User: Here are the two sequences.

Target, a bacterial XRE family transcriptional regulator: MTAAAAAPASQAEEFNPDPGALLDAVTKHLNLKNDAALARALEFAPPVISKIRHSKLPVGAMALIRMHEVSGIEIKDLRALMGDRRKHFRGQASE

Starting antibody Fv: VH: EVQLLESGGGLVQPGGSLRLSCAASGFSISRYLLSWVRQAPGKGLELVSDIRGRSLGYATYYSDSVKDRFTISRDDSKNTLYLQMNSLRAEDTAVYYCTVTKSIRLRYWGQGTLVTVSS VL: DIQLTQSPSSLSASVGDRVTITCRASQSVLSALINLLHWYQQKPGKAPKLLIYRASSLQSGVPSRFSGSGSGTDFTLTISSLQPEDFATYYCQHPPYLGSTFGGGTKVEIK

Predicted starting complex, target first:
């Protein structure tokens, strides 16, 4: 058990990932036209990318692995692309 | 184990044609960007052509030096990459490598097949 | 189109020397927080072998004496202590997202 990771004080610094920033970065990196092309590249059904973009589905481990396999971006960098958010809004790209 | 085996090289006169093949084994090529890279004797590496995987619509690229003369194709059911080379010129003389991009790098290379274009 | 300019085109060095090879891109190769610049080693009569990917990541099985550095347009491959088996030509490459390019190569000769 990692004791520091369980501290209740982290609630006041709520992690609010920006899945839109991640999707946009991966799409640009792969030189793809849009979310539909990204969904095809990742072999997701088309609504999955929209649901991730609008925070209706989380960016799960399997999505990160597929992004890594297709794009070559390391998983730590993929997490950084979506995890630098300090605000509660989805779609807000603020660091 | 992954293998890429090129074939179809040989001696051809200017204006002639050849078809190169690259048979892949040990994995399915369907997801991956496949490429032909060539190396003229004593020279560096040059990209000839790319073809993207199925999920990216099999989009292609050709270097300017081969555009309209060469055609890249793939048959994922046969796990094979092809290069049709027409209107061959002396400057097309090179070793031609089949390559597979995995994780944004040329991870797998074949042994190469020599194409010589000479009168 | 991105041009990659390697220097020097060739060099000679002794076993144990520190060797540096540079690659300069005509445009930034930074994309999505990664430098899309790879290094390959090619020995005579053989296919190229990947050494370094994304400017600085060492490919599995490659000796730790190889390292890469740089960002944006200027990149360096370093061999910290040259060994006899390092006689080869080294290429930088901006990867194949349709239209990849290679540097002209650097031939390393060991005295």
């Amino acid at each position: 058990m990692t004791a520091a990771a369980a501290a209740p004080a982290s609630q006041a610094e709520e992690f609010n990932p920006d899945p839109g920033a991640l999707l946009d970065a991966v799409t640009k990196h792969l030189n793809l036209k849009n979310d539909a092309a990204l969904a095809r590249a990742l072999e997701f059904a088309p609504p999955v990318i929209s649901k991730i973009r609008h925070s209706k589905l989380p960016v799960g481990a399997m999505a990160l692995i597929r992004m890594h396999e297709v794009s070559g971006i390391e998983i730590k960098d993929l997490r950084a692309l979506m995890g630098d958010r300090r605000k509660h809004f989805r779609g807000q790209a603020s660091e | 184990e992954v293998q890429l085996l090129e074939s179809g090289g040989g001696l051809v006169q200017p204006g002639g044609s050849l078809r190169l093949s690259c048979a892949a084994s040990g994995f399915s090529i369907s997801r991956y960007l496949l490429s032909w890279v060539r190396q003229a004797p004593g020279k560096g590496l040059e990209l000839v052509s790319d073809i993207r995987g199925r999920s990216l619509g099999y989009a292609t690229y050709y270097s300017d030096s081969v555009k309209d003369r060469f055609t890249i194709s793939r048959d994922d059911s046969k796990n094979t990459l092809y290069l049709q080379m027409n209107s061959l010129r002396a400057e097309d003389t090179a070793v031609y490598y089949c390559t597979v991009t995995k994780s944004i790098r040329l991870r797998y290379w074949g042994q190469g097949t020599l194409v010589t274009v000479s009168s | 189109d991105i041009q990659l300019t390697q220097s020097p085109s060739s060099l000679s060095a002794s076993v144990g020397d520190r060797v540096t090879i540079t690659c300069r891109a005509s445009q930034s190769v930074l994309s999505a927080l990664i430098n899309l610049l790879h290094w390959y080693q090619q020995k005579p009569g053989k296919a190229p072998k990947l050494l370094i990917y994304r400017a600085s990541s060492l490919q599995s099985g490659v000796p730790s004496r190889f390292s890469g550095s740089g960002s944006g347009t200027d990149f360096t491959l370093t061999i910290s202590s040259l060994q006899p088996e390092d006689f080869a030509t080294y290429y930088c490459q901006h990867p194949p997202y349709l239209g990849s390019t290679f540097g002209g190569g650097t031939k390393v000769e060991i005295k």

Where does the antibody sit?

Reply: It covers helical residues such as H29, L30, A41 and L81 and loop residues such as L32, I73 and E74. Heavy R52 hydrogen-bonds to the backbone of target L30, and heavy L56 rests on L32 and A41. Light S31, A32, L36 and Y97 surround target H29, while light L33, I34 and R54 meet L81, I73 and E74, respectively. Numbering is sequential along each chain. All structures and outcomes here are computed, not measured.

User: What happens with heavy G53S, heavy S55V and light Y97Q?

Reply: Predicted binding is improved, and this design becomes the incumbent. Light Q97 keeps the tyrosine's packing on target H29 and L30 and adds a hydrogen bond to H29. Heavy V55 settles against A41 and E43, which serine only grazed, while heavy S53 makes no lasting contact. Light A32 gains I73, and heavy L56 loses A41. The new hydrogen bond and fuller packing may both help, but the step cannot separate them.

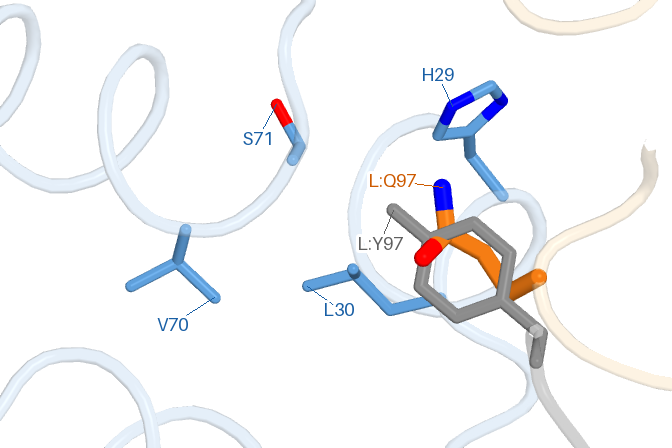
Light Y97Q, old side chain gray and new one orange, with target H29, L30, V70 and S71 in blue. Throughout, dashed lines are the polar contacts of just the one model drawn; only those that persist from model to model count as bonds in the text.

User: And heavy R52W on that incumbent?

Reply: It is predicted to be very harmful. The arginine donates a hydrogen bond to the backbone of target L30, and with tryptophan the antibody has no reliable placement. A rigid, bulky ring probably cannot reproduce that long polar reach.

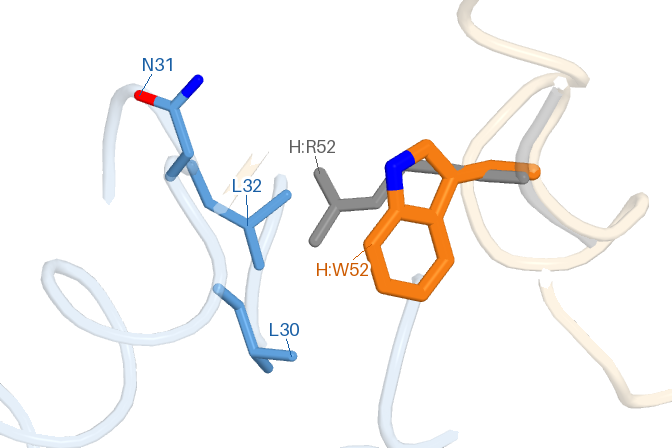
Heavy R52W laid onto the earlier pose, near target L30, N31 and L32.

User: How about heavy V55F with light S31K and R54K?

Reply: Predicted binding is sharply reduced, and no dependable pose emerges. In the incumbent, heavy V55 lies against target A41 and E43, light S31 hydrogen-bonds to H29, and light R54 engages E74 and the G72 backbone. Larger side chains might crowd the first two spots, but no single mutation can be blamed.

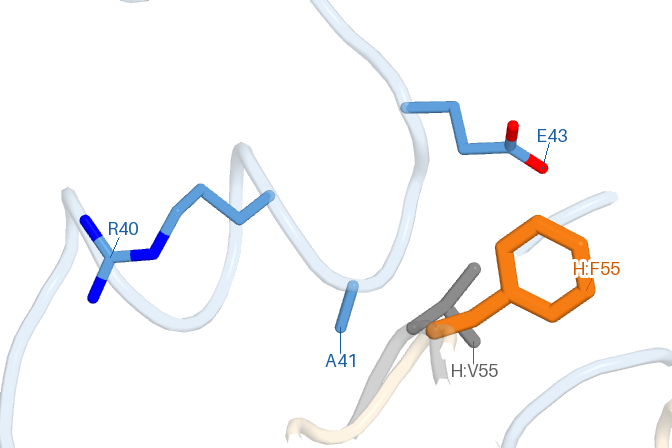
Heavy V55F laid onto the earlier pose, beside target R40, A41 and E43.

User: What does heavy R31K do?

Reply: Predicted binding is greatly reduced, with no trustworthy placement. The charge is conserved, and heavy R31 has no stable target contact in this incumbent, so the contacts do not explain the loss.

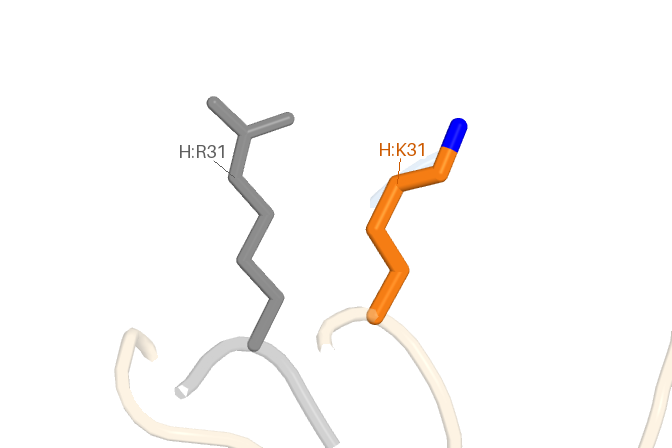
Heavy R31K, with no target residue close enough to draw.

User: What about heavy L56Y with light S31T and I34Y?

Reply: This step is predicted to be very harmful, leaving the pose uncertain. Heavy L56 normally nestles against target L32 and V70, light I34 against I73, and light S31 bonds to H29. Tyrosines may be too large for these aliphatic contacts, and threonine's extra methyl could disturb the bond, though none is tested alone.

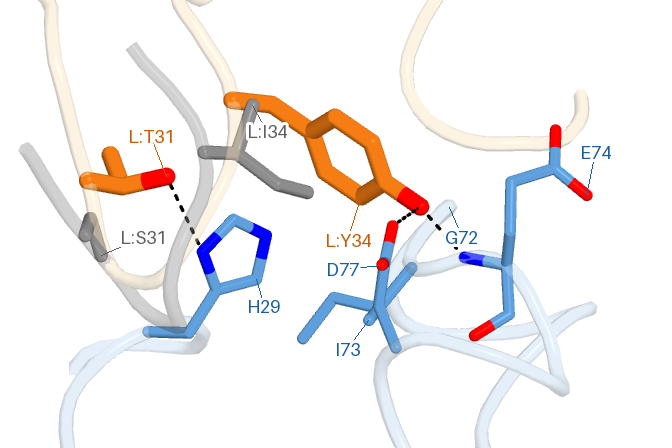
Light I34Y and S31T, with target H29, G72, I73, E74 and D77.

User: And heavy R52K and I104L with light L33D?

Reply: Predicted binding is reduced, and the antibody takes a different pose. Heavy K52 lacks the arginine's bond to target L30. Where heavy I104 only brushed G72, the leucine meets I65 and H68 and makes a backbone hydrogen bond to E69. Light position 33 leaves A80 and L81 for K87. These new contacts apparently do not compensate for the old arrangement.

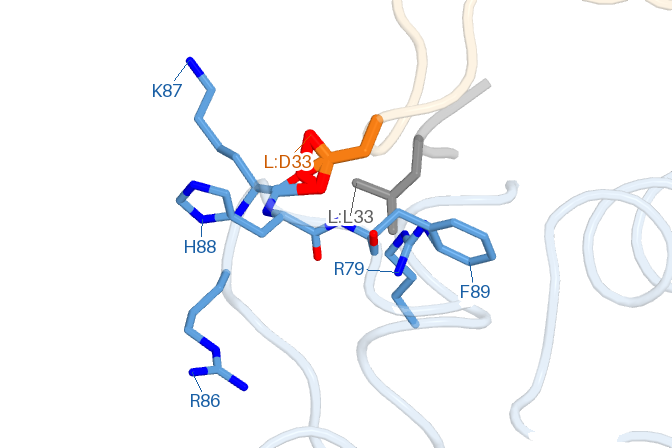
Light L33D, with the old binder laid onto the new pose, near target R79, R86, K87, H88 and F89.

User: What if heavy L56Y comes with light A32L and I34N?

Reply: The combination is predicted to be strongly harmful, and no convincing complex forms. It alters heavy L56's contact with target L32 and V70, light A32's with H29 and I73, and light I34's with I73. Added bulk or a polar amide could each spoil this close, largely nonpolar fit.

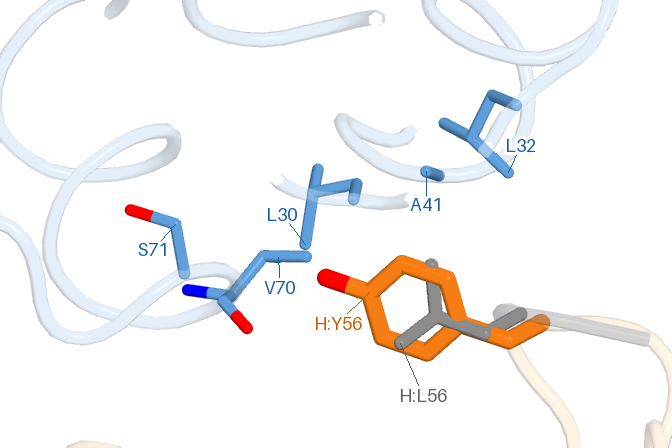
Heavy L56Y laid onto the earlier pose, among target L30, L32, A41, V70 and S71.

User: How do heavy V55F, light I34P and light R54A fare?

Reply: Predicted binding is heavily reduced, with no settled pose. Phenylalanine replaces the compact valine on target A41 and E43, proline could reshape the loop that meets I73, and alanine cannot make the arginine's bonds to G72 and E74. Both steps containing heavy V55F fare badly, but each includes other mutations.

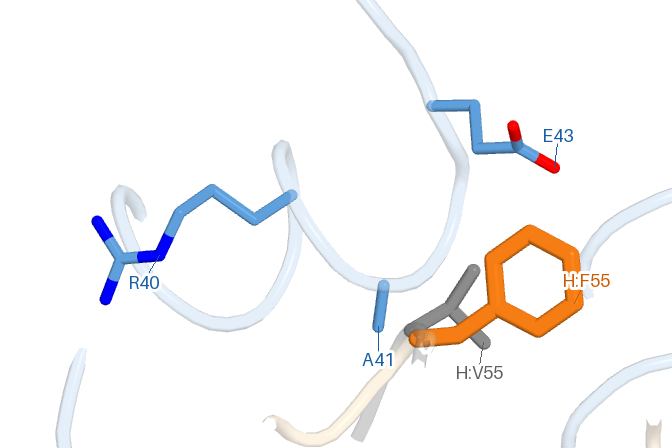
Heavy V55F laid onto the earlier pose, next to target R40, A41 and E43.

User: What about heavy S103T with light L30I and L33R?

Reply: This step is predicted to be helpful and gives a new incumbent. Light L33 rested on target A80 and L81; the arginine keeps L81 and adds a salt bridge to D84. Its long stem and charged tip plausibly suit a nonpolar spot bordered by acid. Heavy T103 gains contact with G72, while light position 30 still has no steady partner. Elsewhere, heavy I104 gains I73 as light A32 loses it, and light R54 pairs with D77. The credit belongs to the group.

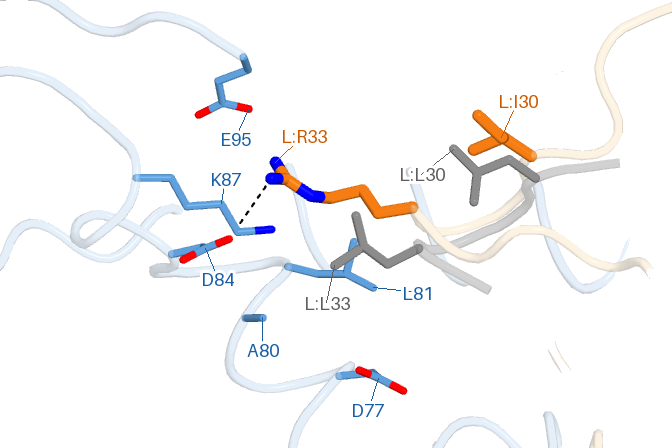
Light L33R and L30I, with target D77, A80, L81, D84, K87 and E95.

User: And heavy R105Y?

Reply: Predicted binding is essentially unchanged, so the incumbent stays. The arginine's salt bridge to target E74 gives way to a glancing touch, and the contacts of heavy I104 with I73 and light A32 with H29 lapse. That salt bridge seems dispensable.

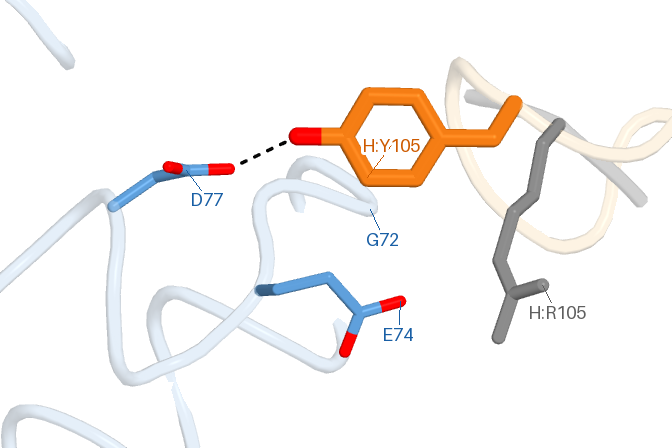
Heavy R105Y near target G72, E74 and D77.

User: What comes of heavy R52K with light I34T and R54Y?

Reply: Predicted binding is much reduced, and the pose shifts. Heavy K52 bonds to the backbone of target N31 instead of L30. Light T34 only skims I73 and D77, where isoleucine sat firmly. Light Y54 trades the D77 salt bridge for packing on H29 and G72 and hydrogen bonds to H29 and the S71 backbone. Heavy V55 loses A41 and E43, and heavy L56 loses V70, so the tyrosine's gains may come at the heavy chain's expense.

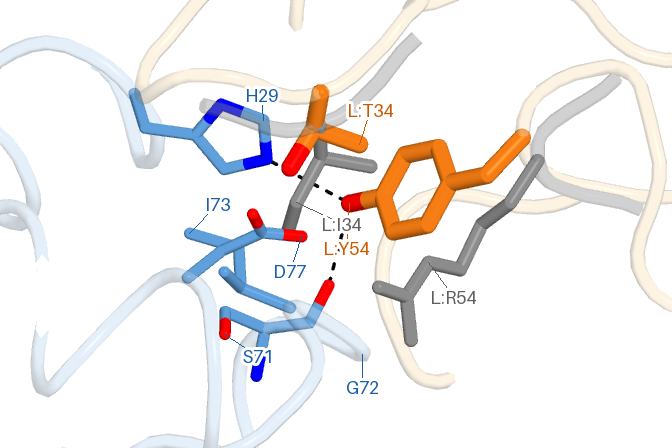
Light R54Y and I34T, with the old binder laid onto the new pose, near target H29, S71, G72, I73 and D77.

User: What does light P95L do?

Reply: Predicted binding is improved, and the mutation is carried forward. Neither proline nor leucine holds a contact with the target. Light R33 gains a hydrogen bond to the A80 backbone, while heavy T103 loses G72 and heavy R105 loses its E74 salt bridge. Removing proline may let the loop carrying light Q97 settle differently, but the contacts offer no clear explanation.

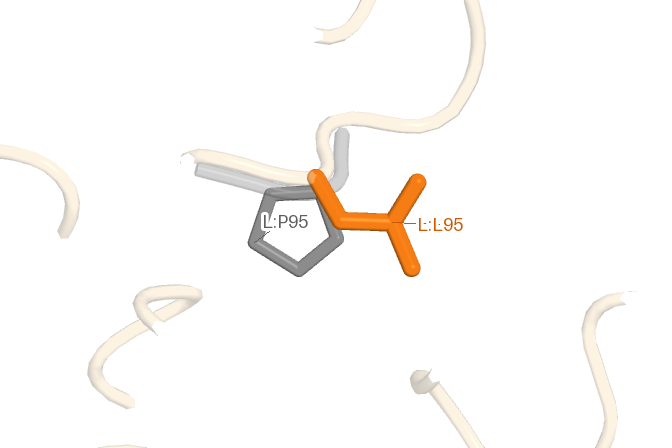
Light P95L, with no target residue near enough to draw.

User: And heavy R52I, R54F and V55L together?

Reply: They are predicted to be very harmful. Heavy I52 loses the bond to target L30, and heavy F54 loses the arginine's salt bridge to E43. Heavy L55 keeps E43 but not the valine's A41 and V70, and light Q97 no longer hydrogen-bonds to H29. Nonpolar side chains cannot supply the arginines' polar bonds, which probably contributes.

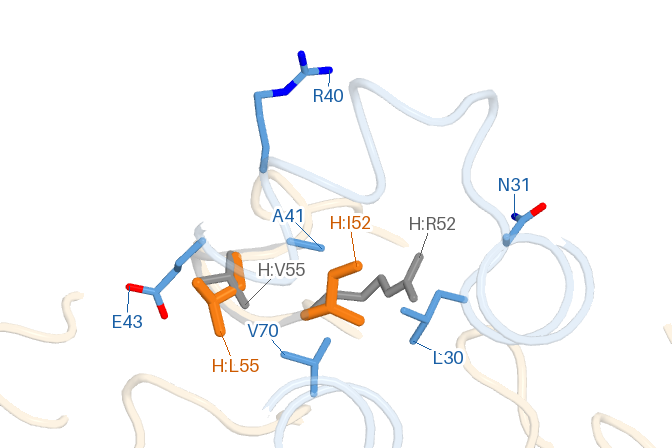
Heavy V55L and R52I, with target L30, N31, R40, A41, E43 and V70.

User: How about heavy R52Y, V55W and I104Q?

Reply: Predicted binding is severely reduced, with no credible pose. Rings replace the arginine bonded to target L30 and the valine fitted against A41, E43 and V70, while a polar glutamine replaces the isoleucine on G72 and I73. Any could matter, though the result agrees with the other substitutions at heavy 52.

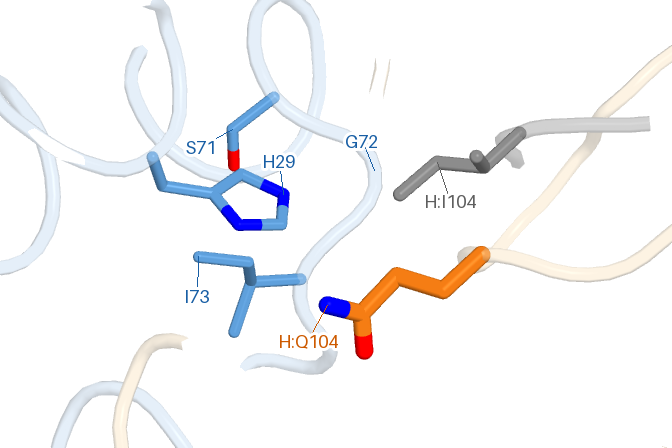
Heavy I104Q beside target H29, S71, G72 and I73.

User: What about light R54S?

Reply: It is predicted to be harmless but no gain, so the incumbent stands. Serine gives up both the salt bridge to target E74 and the hydrogen bond to the G72 backbone. These bonds appear to add little, perhaps because water can satisfy the same groups. That suggests the earlier losses involving light R54 owe more to the accompanying mutations or to the particular replacement.

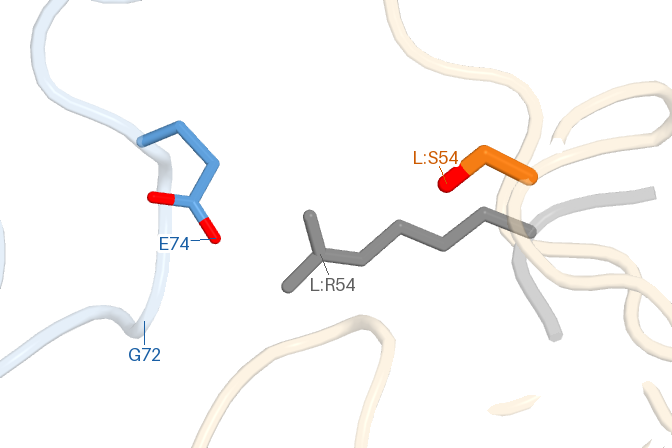
Light R54S with target G72 and E74.

User: And heavy R107H?

Reply: Predicted binding is reduced. Neither residue has a persistent target contact, so the interface does not account for it.

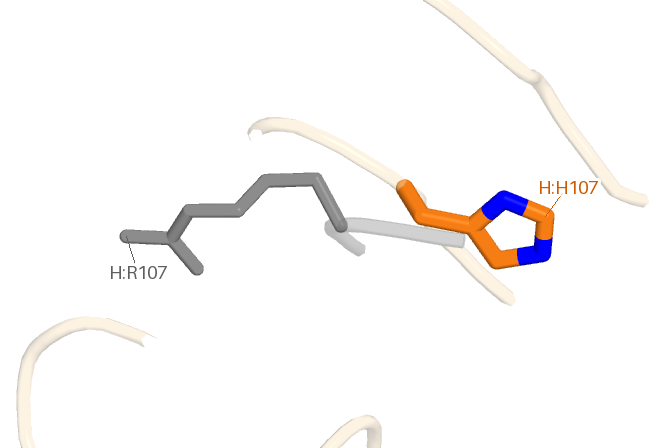
Heavy R107H, with no target residue within drawing range.

User: Which design comes out best, and what does this target want?

Reply: The best is the incumbent formed by light P95L, which also carries heavy G53S, S55V and S103T and light L30I, L33R and Y97Q. Its predicted binding is greatly improved over the start, and its modelled interface is confident.

Its sequence: VH: EVQLLESGGGLVQPGGSLRLSCAASGFSISRYLLSWVRQAPGKGLELVSDIRSRVLGYATYYSDSVKDRFTISRDDSKNTLYLQMNSLRAEDTAVYYCTVTKTIRLRYWGQGTLVTVSS VL: DIQLTQSPSSLSASVGDRVTITCRASQSVISARINLLHWYQQKPGKAPKLLIYRASSLQSGVPSRFSGSGSGTDFTLTISSLQPEDFATYYCQHLPQLGSTFGGGTKVEIK

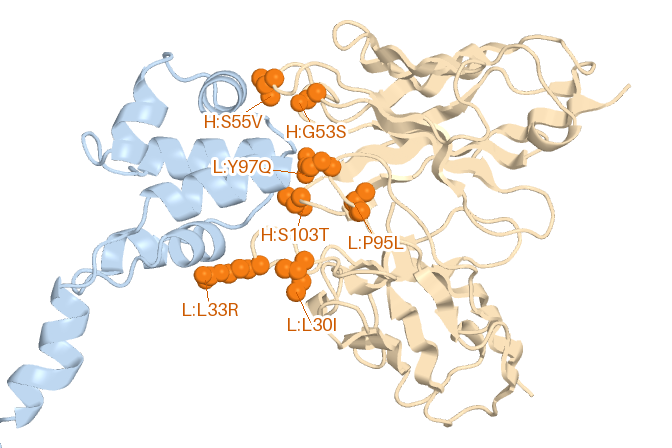
The whole final complex, target pale blue and binder pale orange, with side chains that differ from the start as orange spheres.

The predictions favor arginine at heavy 52, reaching the backbone of target L30; every design replacing it fares worse. They also favor keeping heavy R31, which pairs with E69 in the final model, and heavy R107, despite its lack of contacts.

Around target H29, the favored design has small or polar residues at light S31, A32 and Q97, with L36 alongside. It places aliphatic side chains at heavy V55 and L56 against A41, L32 and V70, and at heavy I104 and light I34 against I73. Light R33 reaches A80 and L81, and heavy R54 pairs with E43. Support for these choices comes from contacts and grouped mutations, so it is less certain.

The salt bridges to E74 look optional, at least one at a time. What the predictions disfavor is losing heavy R52, substituting lysine at heavy 31 and, more tentatively, putting aromatic rings or polar groups where compact aliphatic side chains already fit.